# Design review: an antibody Fv against a Flavobacteriales PDZ domain-containing protein

The starting design was an antibody Fv that sat against a PDZ domain-containing protein from Flavobacteriales, engaging it with both VH and VL.

Target sequence: MNNELPQFKVTLGIMPNYADTKDGMLIDGVSENRPAALAGIRAGDVLTRIGSCEVTEIYSYMNCLSKVNPGDELPITVLRDGEELTVNVKF

Starting design: VH: QVQLVESGGGVVQPGRSLRLSCAASGFTFSDYAMHWVRQTTGKGLEWVAIISNDGGDKYYADSVKGRLTISRDNSKNTLYLQMNSLRVEDTALYYCARALDKSPTGLGPFDIWGQGTMVTVSS VL: DIQMTQSPSTLSASVGDRVTITCRASQSISKYLAWYQQKPGKAPNLLIYKASTLQSGVPSRFSGSGSGTEFTLTISSLQPDDFATYYCQQGLFKSTFGQGTRVEIK

Modelled complex:
Amino acid sequence: MNNELPQFKVTLGIMPNYADTKDGMLIDGVSENRPAALAGIRAGDVLTRIGSCEVTEIYSYMNCLSKVNPGDELPITVLRDGEELTVNVKF
Amino acid sequence: QVQLVESGGGVVQPGRSLRLSCAASGFTFSDYAMHWVRQTTGKGLEWVAIISNDGGDKYYADSVKGRLTISRDNSKNTLYLQMNSLRVEDTALYYCARALDKSPTGLGPFDIWGQGTMVTVSS
Amino acid sequence: DIQMTQSPSTLSASVGDRVTITCRASQSISKYLAWYQQKPGKAPNLLIYKASTLQSGVPSRFSGSGSGTEFTLTISSLQPDDFATYYCQQGLFKSTFGQGTRVEIK
């Protein structure tokens, strides 16, 4: 019965990668003029944290995103070329 | 009755353009992300593109990026695929499909499919 | 990209047989796998999603199992109406499909 995906109130504007490596979620693509792009997040970044919520793969990403409300402004951490980068994202 | 009906397919020469339409009925079209999926006997099923319920997020398979454009008109309950610079490899039966999940990002498998419209690209 | 490999490519069976089709992902996809049935001249029809959840209206002889990289579709007692090609699909957005398994009724 409870087979529905998490409900999202916002969009980050990214295309997630579905591989479950447990090391963060690779971003396959970024949509123009959406929260991720406006904050400087790029395809190839590995998403590791949304606010205080840890992202290890697409399931944890969906869980983290489901907790975000419209208008929230949160730090988001990605790995880019092996370096952590934290950007402020407005949803 | 929930229904998707594709149209606009045909036979065209390489390098030409074609626009596909998908008419939706029997459900609230603006609640759902929509997809295009194509099928050939040689390569089977291949996902082509997704558009979010509001039309703001669009993503494409690498094989079609830059040549195909997905769009929607929610006031007309219609999904579109603009196909430019067509190649022989684009020859396929094109389906529109509804994502199962009612969310802005259109997650999940496809619970409703149209009948498909055939696109043939040949010299 | 995640590749999906189905086996067998073609399967011949008699009415009443138990039929099993396997789908293998090149990387773990947890349980985000769907199965489709496609009959000649028709669009694919969703059978199972989230690896084991039966879509409404699908006969109970169909079942799915698996997680991670290996998944199965089982038809417990094959019926004449089950002649079709079956596809697995991974992903929520950028989807990848298996190559298909054609089930022929003897």

Numbering is sequential along each chain. Binder residues are marked VH or VL, and unmarked residues belong to the target. All structures and outcomes here were computed, and none was tested experimentally.

In CDR-H2, VH D54 and VH D57 formed salt bridges with R34, while VH Y59 lay against the strand carrying I14 and M15. CDR-H3 reached L5, F8 and M62. CDR-L3 covered M15, P16 and Y18, and CDR-L1 met the helix bearing Y59 and M62.

## Step 1: VH Y59F and VH D101N

VH Y59 hydrogen-bonded to the backbone of G13 and I14 and rested on I14, M15 and S31, while VH D101 touched L5. With both mutated, the modelled interaction got stronger, and this design became the current lead.

VH F59 gave up the hydrogen bonds but added G29 and V30, and VH N101 bonded to the backbone of L5 and P6. The VH K58 backbone also bonded to S31. Losing the hydroxyl may have let the ring settle better, though either mutation could explain the gain.

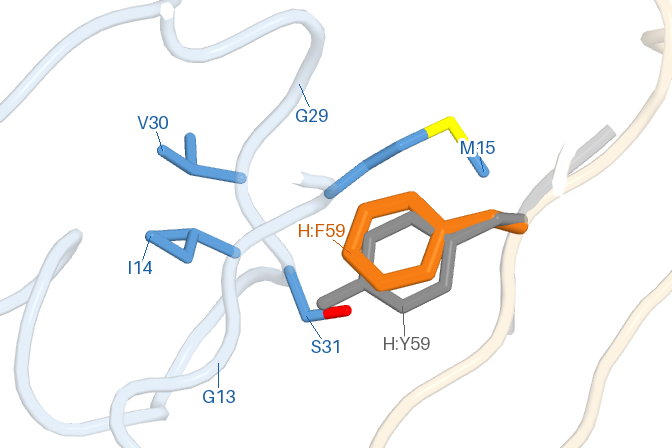
VH Y59F beside target G13, I14, M15 and G29 to S31, with the old side chain gray, the new one orange and target residues blue. Only one of the repeated predictions is pictured each time, with dashes for its possible hydrogen bonds; only those that persist from model to model count as bonds in the text.

## Step 2: VH D57H, VH K102Q and VL G91Y

VH D57 held T11 by a hydrogen bond and R34 by a salt bridge. VH K102 only grazed Q7, as VL G91 did Y18. The combination was predicted to be very harmful and was dropped.

The Fv could not be placed reliably, leaving no new contacts to interpret. Lost charge pairing and crowding near Y18 were both possible causes.

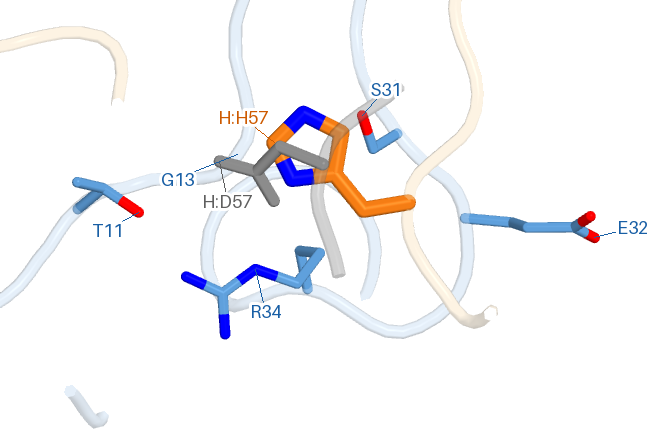
VH D57H with target T11, G13, S31, E32 and R34.

## Step 3: VH F59Y and VL Y32F

VH F59 lay across I14, M15 and G29 to S31, and VL Y32 leaned on Y59. The modelled interaction got much weaker, so the current lead stayed.

VH Y59 recovered its bonds to the target backbone but left G29 to S31, and the VH K58 bond disappeared. VL F32 touched L5, Y59 and M62. The restored hydroxyl may have held CDR-H2 in a poorer position, but its effect was not isolated.

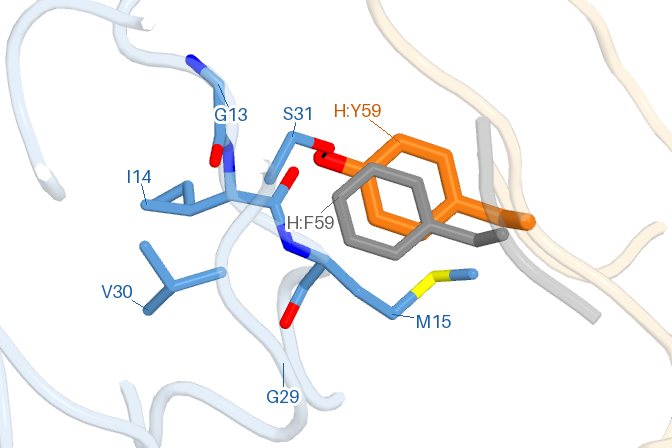
VH F59Y with target G13 to M15 and G29 to S31.

## Step 4: VH N101E, VH L107G and VH G108Q

VH N101 bonded to the backbone of L5 and P6, VH L107 contacted L5, F8 and M62, and VH G108 skimmed L5. These mutations were expected to hurt and were not kept.

VH E101 stayed on L5 without the hydrogen bonds, VH G107 made no lasting contact, and VH Q108 added little. The cost could not be assigned to any one of them.

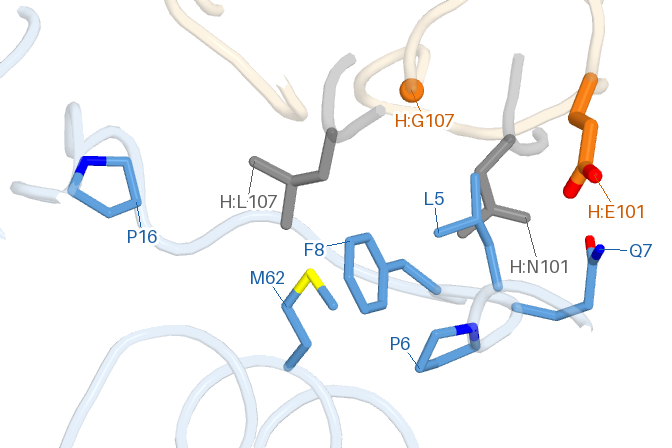
VH N101E and VH L107G with target L5 to F8, P16 and M62.

## Step 5: VL S30R, VL G91D and VL F93M

VL S30 touched D20, VL G91 brushed Y18, and VL F93 covered M15 and P16. Together the mutations were predicted to be helpful, and all three entered the current lead.

VL R30 lay against Y59, while VL D91 had no stable partner on the target. VL M93 kept M15 and P16 and bonded through its backbone to Y18, and VL Q27 gained a bond to the Y18 backbone. A flexible methionine may have eased the fit, although the credit belonged to the set.

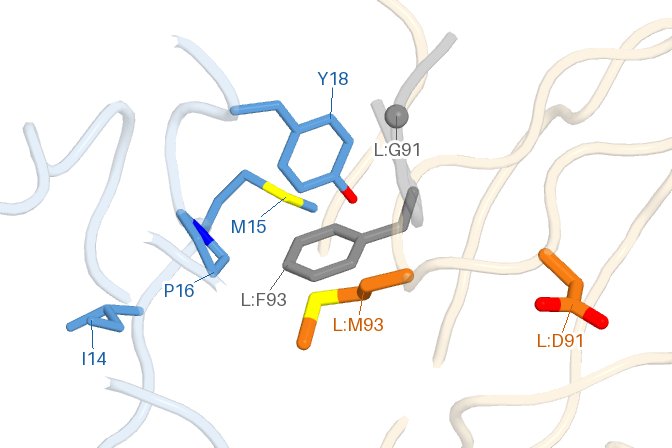
VL F93M and VL G91D with target I14, M15, P16 and Y18.

## Step 6: VH S52A, VL Y32H and VL Y49F

VL Y32 sat against P6, Y59 and M62, whereas VH S52 hardly reached R34 and VL Y49 hardly reached M1. This set was expected to hurt badly and was discarded.

VL H32 retained only Y59, VH A52 grazed T11, and VL F49 had no persistent contact. The smaller, more polar histidine plausibly covered the hydrophobic patch less well.

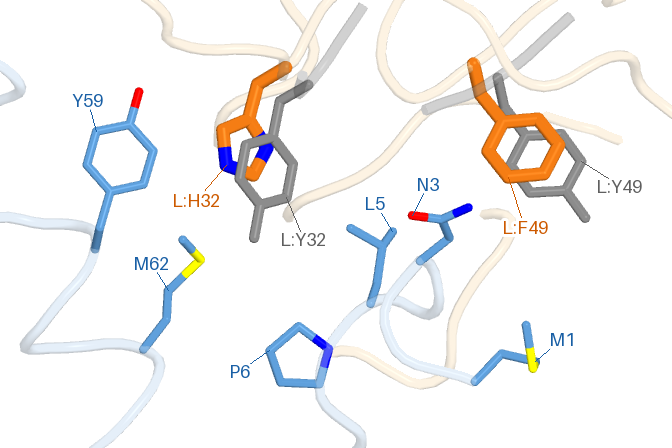
VL Y32H and VL Y49F with target M1, N3, L5, P6, Y59 and M62.

## Step 7: VL Q90L

VL Q90 made only glancing contact with Y18. With leucine, the modelled interaction got stronger, and the mutation joined the current lead.

VL L90 rested against Y18, probably offering the aromatic ring a better nonpolar surface than the glutamine amide had.

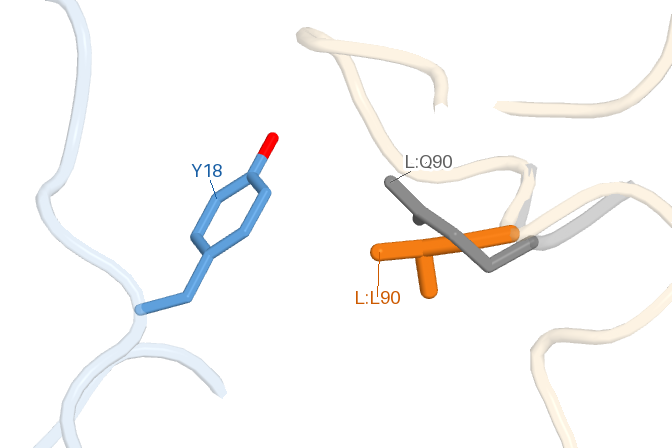
VL Q90L with target Y18.

## Step 8: VH G106Y

VH G106 had no consistent contact with the target. Tyrosine was predicted to be harmful, and glycine stayed.

The new ring scarcely reached T11, and VH N101 lost contact with L5. The added bulk may have shifted CDR-H3 without finding a pocket to fill.

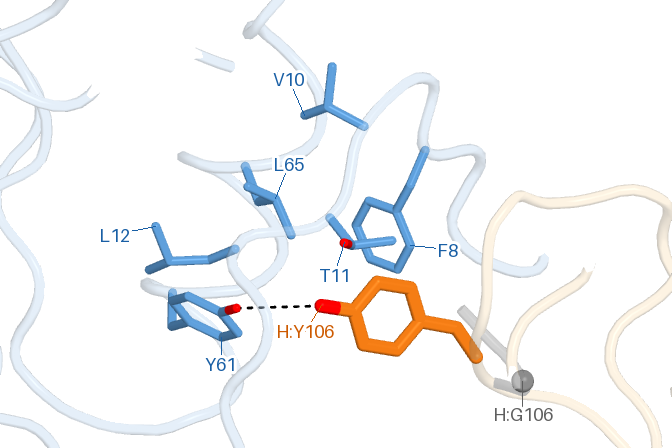
VH G106Y with target F8, V10, T11, L12, Y61 and L65.

## Step 9: VL R30F and VL L92F

VL R30 lay on Y59, and VL L92 spanned Y18 and M62. Two phenylalanines made the modelled interaction much weaker, and neither was retained.

VL F30 contacted D20 and I58, while VL F92 added P16, I58 and a backbone bond to Y18. Across the interface, however, VH P104 left K9 and V10. The larger rings may have gained local contact by tilting VH away.

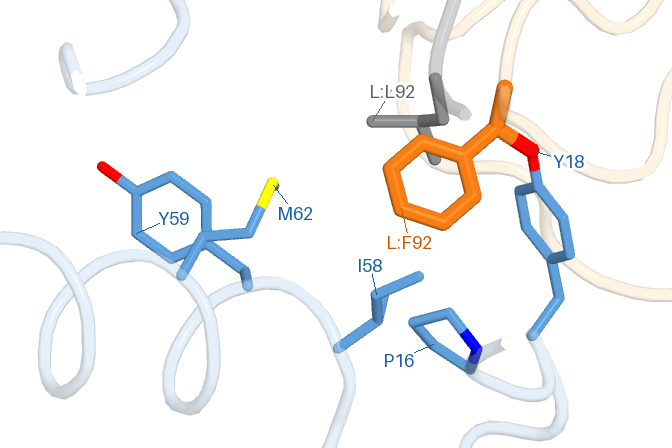
VL L92F with target P16, Y18, I58, Y59 and M62.

## Step 10: VH L107A and VL Y32K

Both original residues touched P6 and M62, with VH L107 also on F8 and VL Y32 on Y59. The pair was expected to hurt, leaving the current lead unchanged.

VH A107 fell out of regular contact, and VL K32 kept only Y59. Uncovering P6 and M62 from both sides was a likely cause.

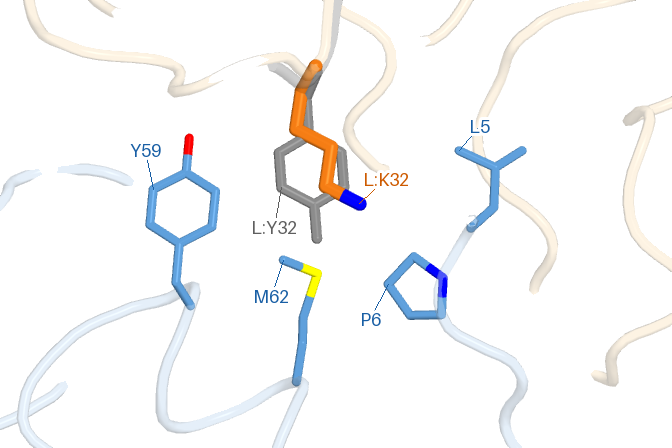
VL Y32K with target L5, P6, Y59 and M62.

## Step 11: VH F59Y and VL L90Q

VH F59 contacted G13, I14, M15 and V30, and VL L90 supported Y18. Restoring both starting residues was predicted to be very harmful, and the current lead stood.

VH Y59 bonded to S31 and the backbone of G13 and I14, but again the V30 contact and VH K58 bond were lost. VL Q90 only brushed Y18. The drop exceeded the gain in step 7, suggesting that the tyrosine contributed despite its extra hydrogen bonds.

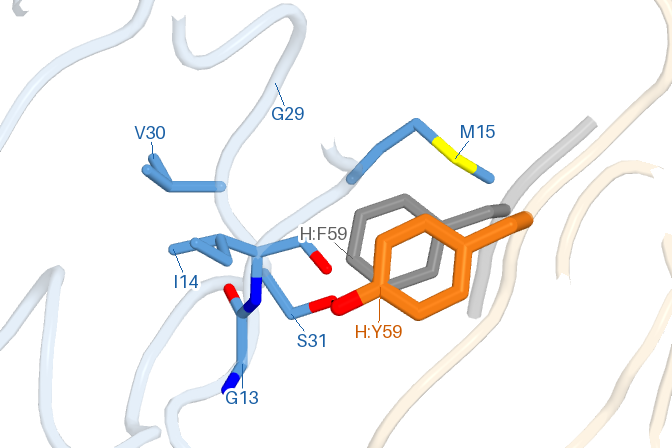
VH F59Y beside target G13, I14, M15, G29, V30 and S31.

## Step 12: VH L107G

VH L107 nestled against P6, F8 and M62. Removing its side chain was predicted to be harmless but brought no gain, so leucine remained.

Glycine lost those contacts, while VH L100 and VL Y49 picked up L5, perhaps in compensation. This pointed toward the accompanying mutations, alone or in combination, as the trouble in steps 4 and 10.

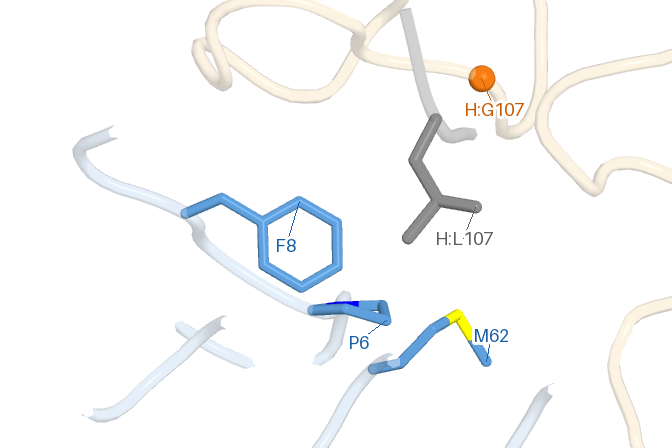
VH L107G with target P6, F8 and M62.

## Step 13: VL Y32G

VL Y32 covered P6, Y59 and M62. Without its ring, the modelled interaction got weaker, and the mutation was set aside.

VL G32 scarcely met Y59, and VH L107 also lost P6. A new backbone bond from VL I29 to Y59 apparently could not replace the aromatic packing.

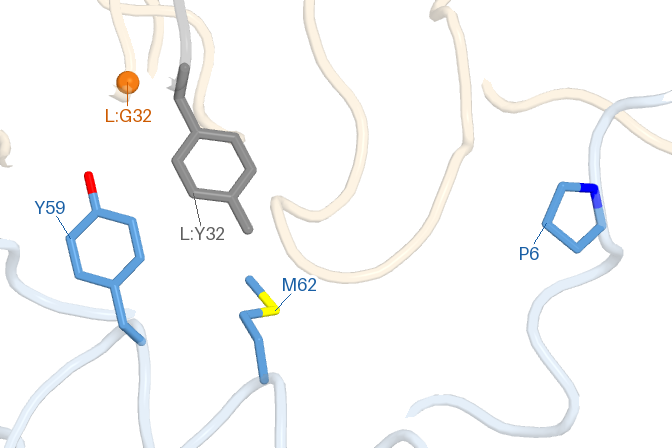
VL Y32G with target P6, Y59 and M62.

## Step 14: VH D57T, VH L107I and VH P109A

VH D57 bonded to T11 and paired with R34, VH L107 touched P6, F8 and M62, and VH P109 grazed L5. The trio was expected to hurt severely and went no further.

VH T57 made only a hydrogen bond to R34, VH I107 kept only F8, and VH A109 had no stable contact. As in step 2, losing the aspartate was a plausible but unisolated cause. Removing proline might also have loosened CDR-H3.

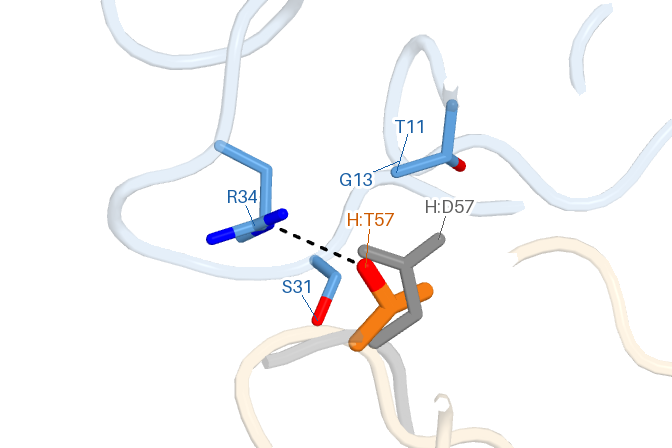
VH D57T with target T11, G13, S31 and R34.

## Step 15: VL L90S

VL L90 pressed against Y18. Serine left the modelled interaction much weaker, so leucine was kept.

VL S90 no longer held the target. Together with step 7, this suggested that the position needed both reach and a nonpolar surface.

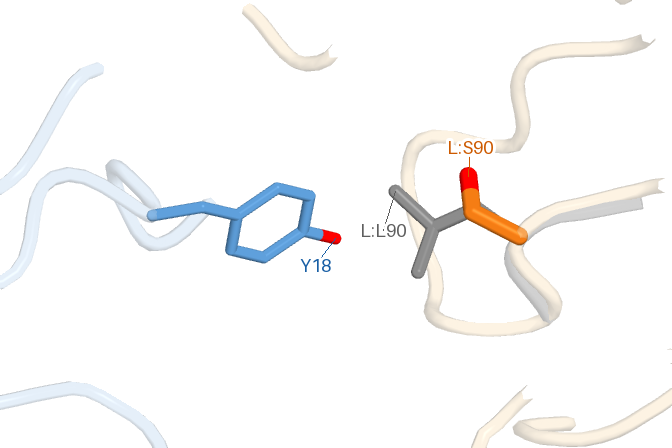
VL L90S with target Y18.

## Step 16: VH F59M and VH G108L

VH F59 rested on G13, I14, M15 and V30, while VH G108 lightly touched L5. These mutations were predicted to be very harmful and were not adopted.

VH L108 gained packing against L5, but VH M59 retained only M15, and the VH K58 bond to S31 was lost. Methionine probably lacked the ring's broad face, though replacing the glycine could also have strained CDR-H3.

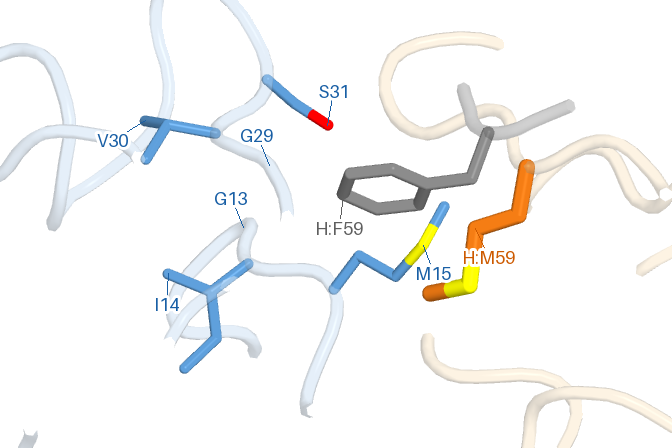
VH F59M with target G13 to M15 and G29 to S31.

## The final design and what the predictions favored

The best design was the one from step 7, carrying VH Y59F and D101N with VL S30R, Q90L, G91D and F93M. Its modelled interaction was much stronger than the starting design's, and its interface was predicted with confidence.

Final design: VH: QVQLVESGGGVVQPGRSLRLSCAASGFTFSDYAMHWVRQTTGKGLEWVAIISNDGGDKFYADSVKGRLTISRDNSKNTLYLQMNSLRVEDTALYYCARALNKSPTGLGPFDIWGQGTMVTVSS VL: DIQMTQSPSTLSASVGDRVTITCRASQSIRKYLAWYQQKPGKAPNLLIYKASTLQSGVPSRFSGSGSGTEFTLTISSLQPDDFATYYCQLDLMKSTFGQGTRVEIK

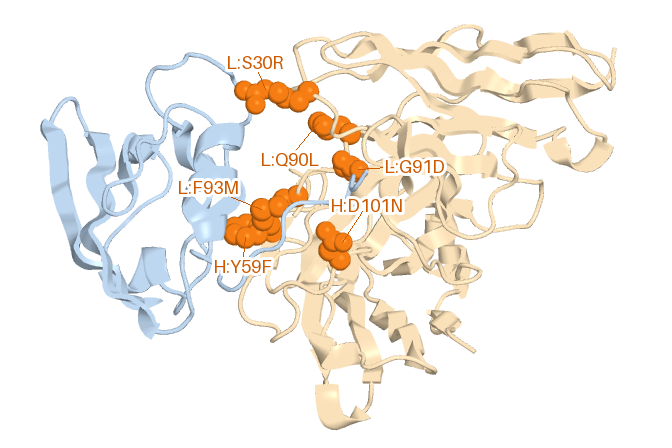
The final complex, with the target pale blue, the binder pale orange and side chains that differ from the start as orange spheres.

The predictions most clearly favored leucine at VL 90 against Y18 and tyrosine at VL 32 over P6, Y59 and M62, both supported by single mutations. Combined mutations pointed to phenylalanine at VH 59 across I14, M15 and V30, and to aspartate at VH 57 beside T11 and R34. VH D54 also paired with R34 but was never varied. VH N101 and VL R30, D91 and M93 arrived in helpful groups, so their individual value remained unknown.

The predictions disfavored polar residues at VL 90, stripping the ring from VL 32, tyrosine at VH 106, and paired phenylalanines at VL 30 and 92. Contacts alone were a poor guide: the well-packed VH L107 side chain was dispensable, while designs with tyrosine at VH 59 made extra hydrogen bonds there yet had weaker modelled interactions.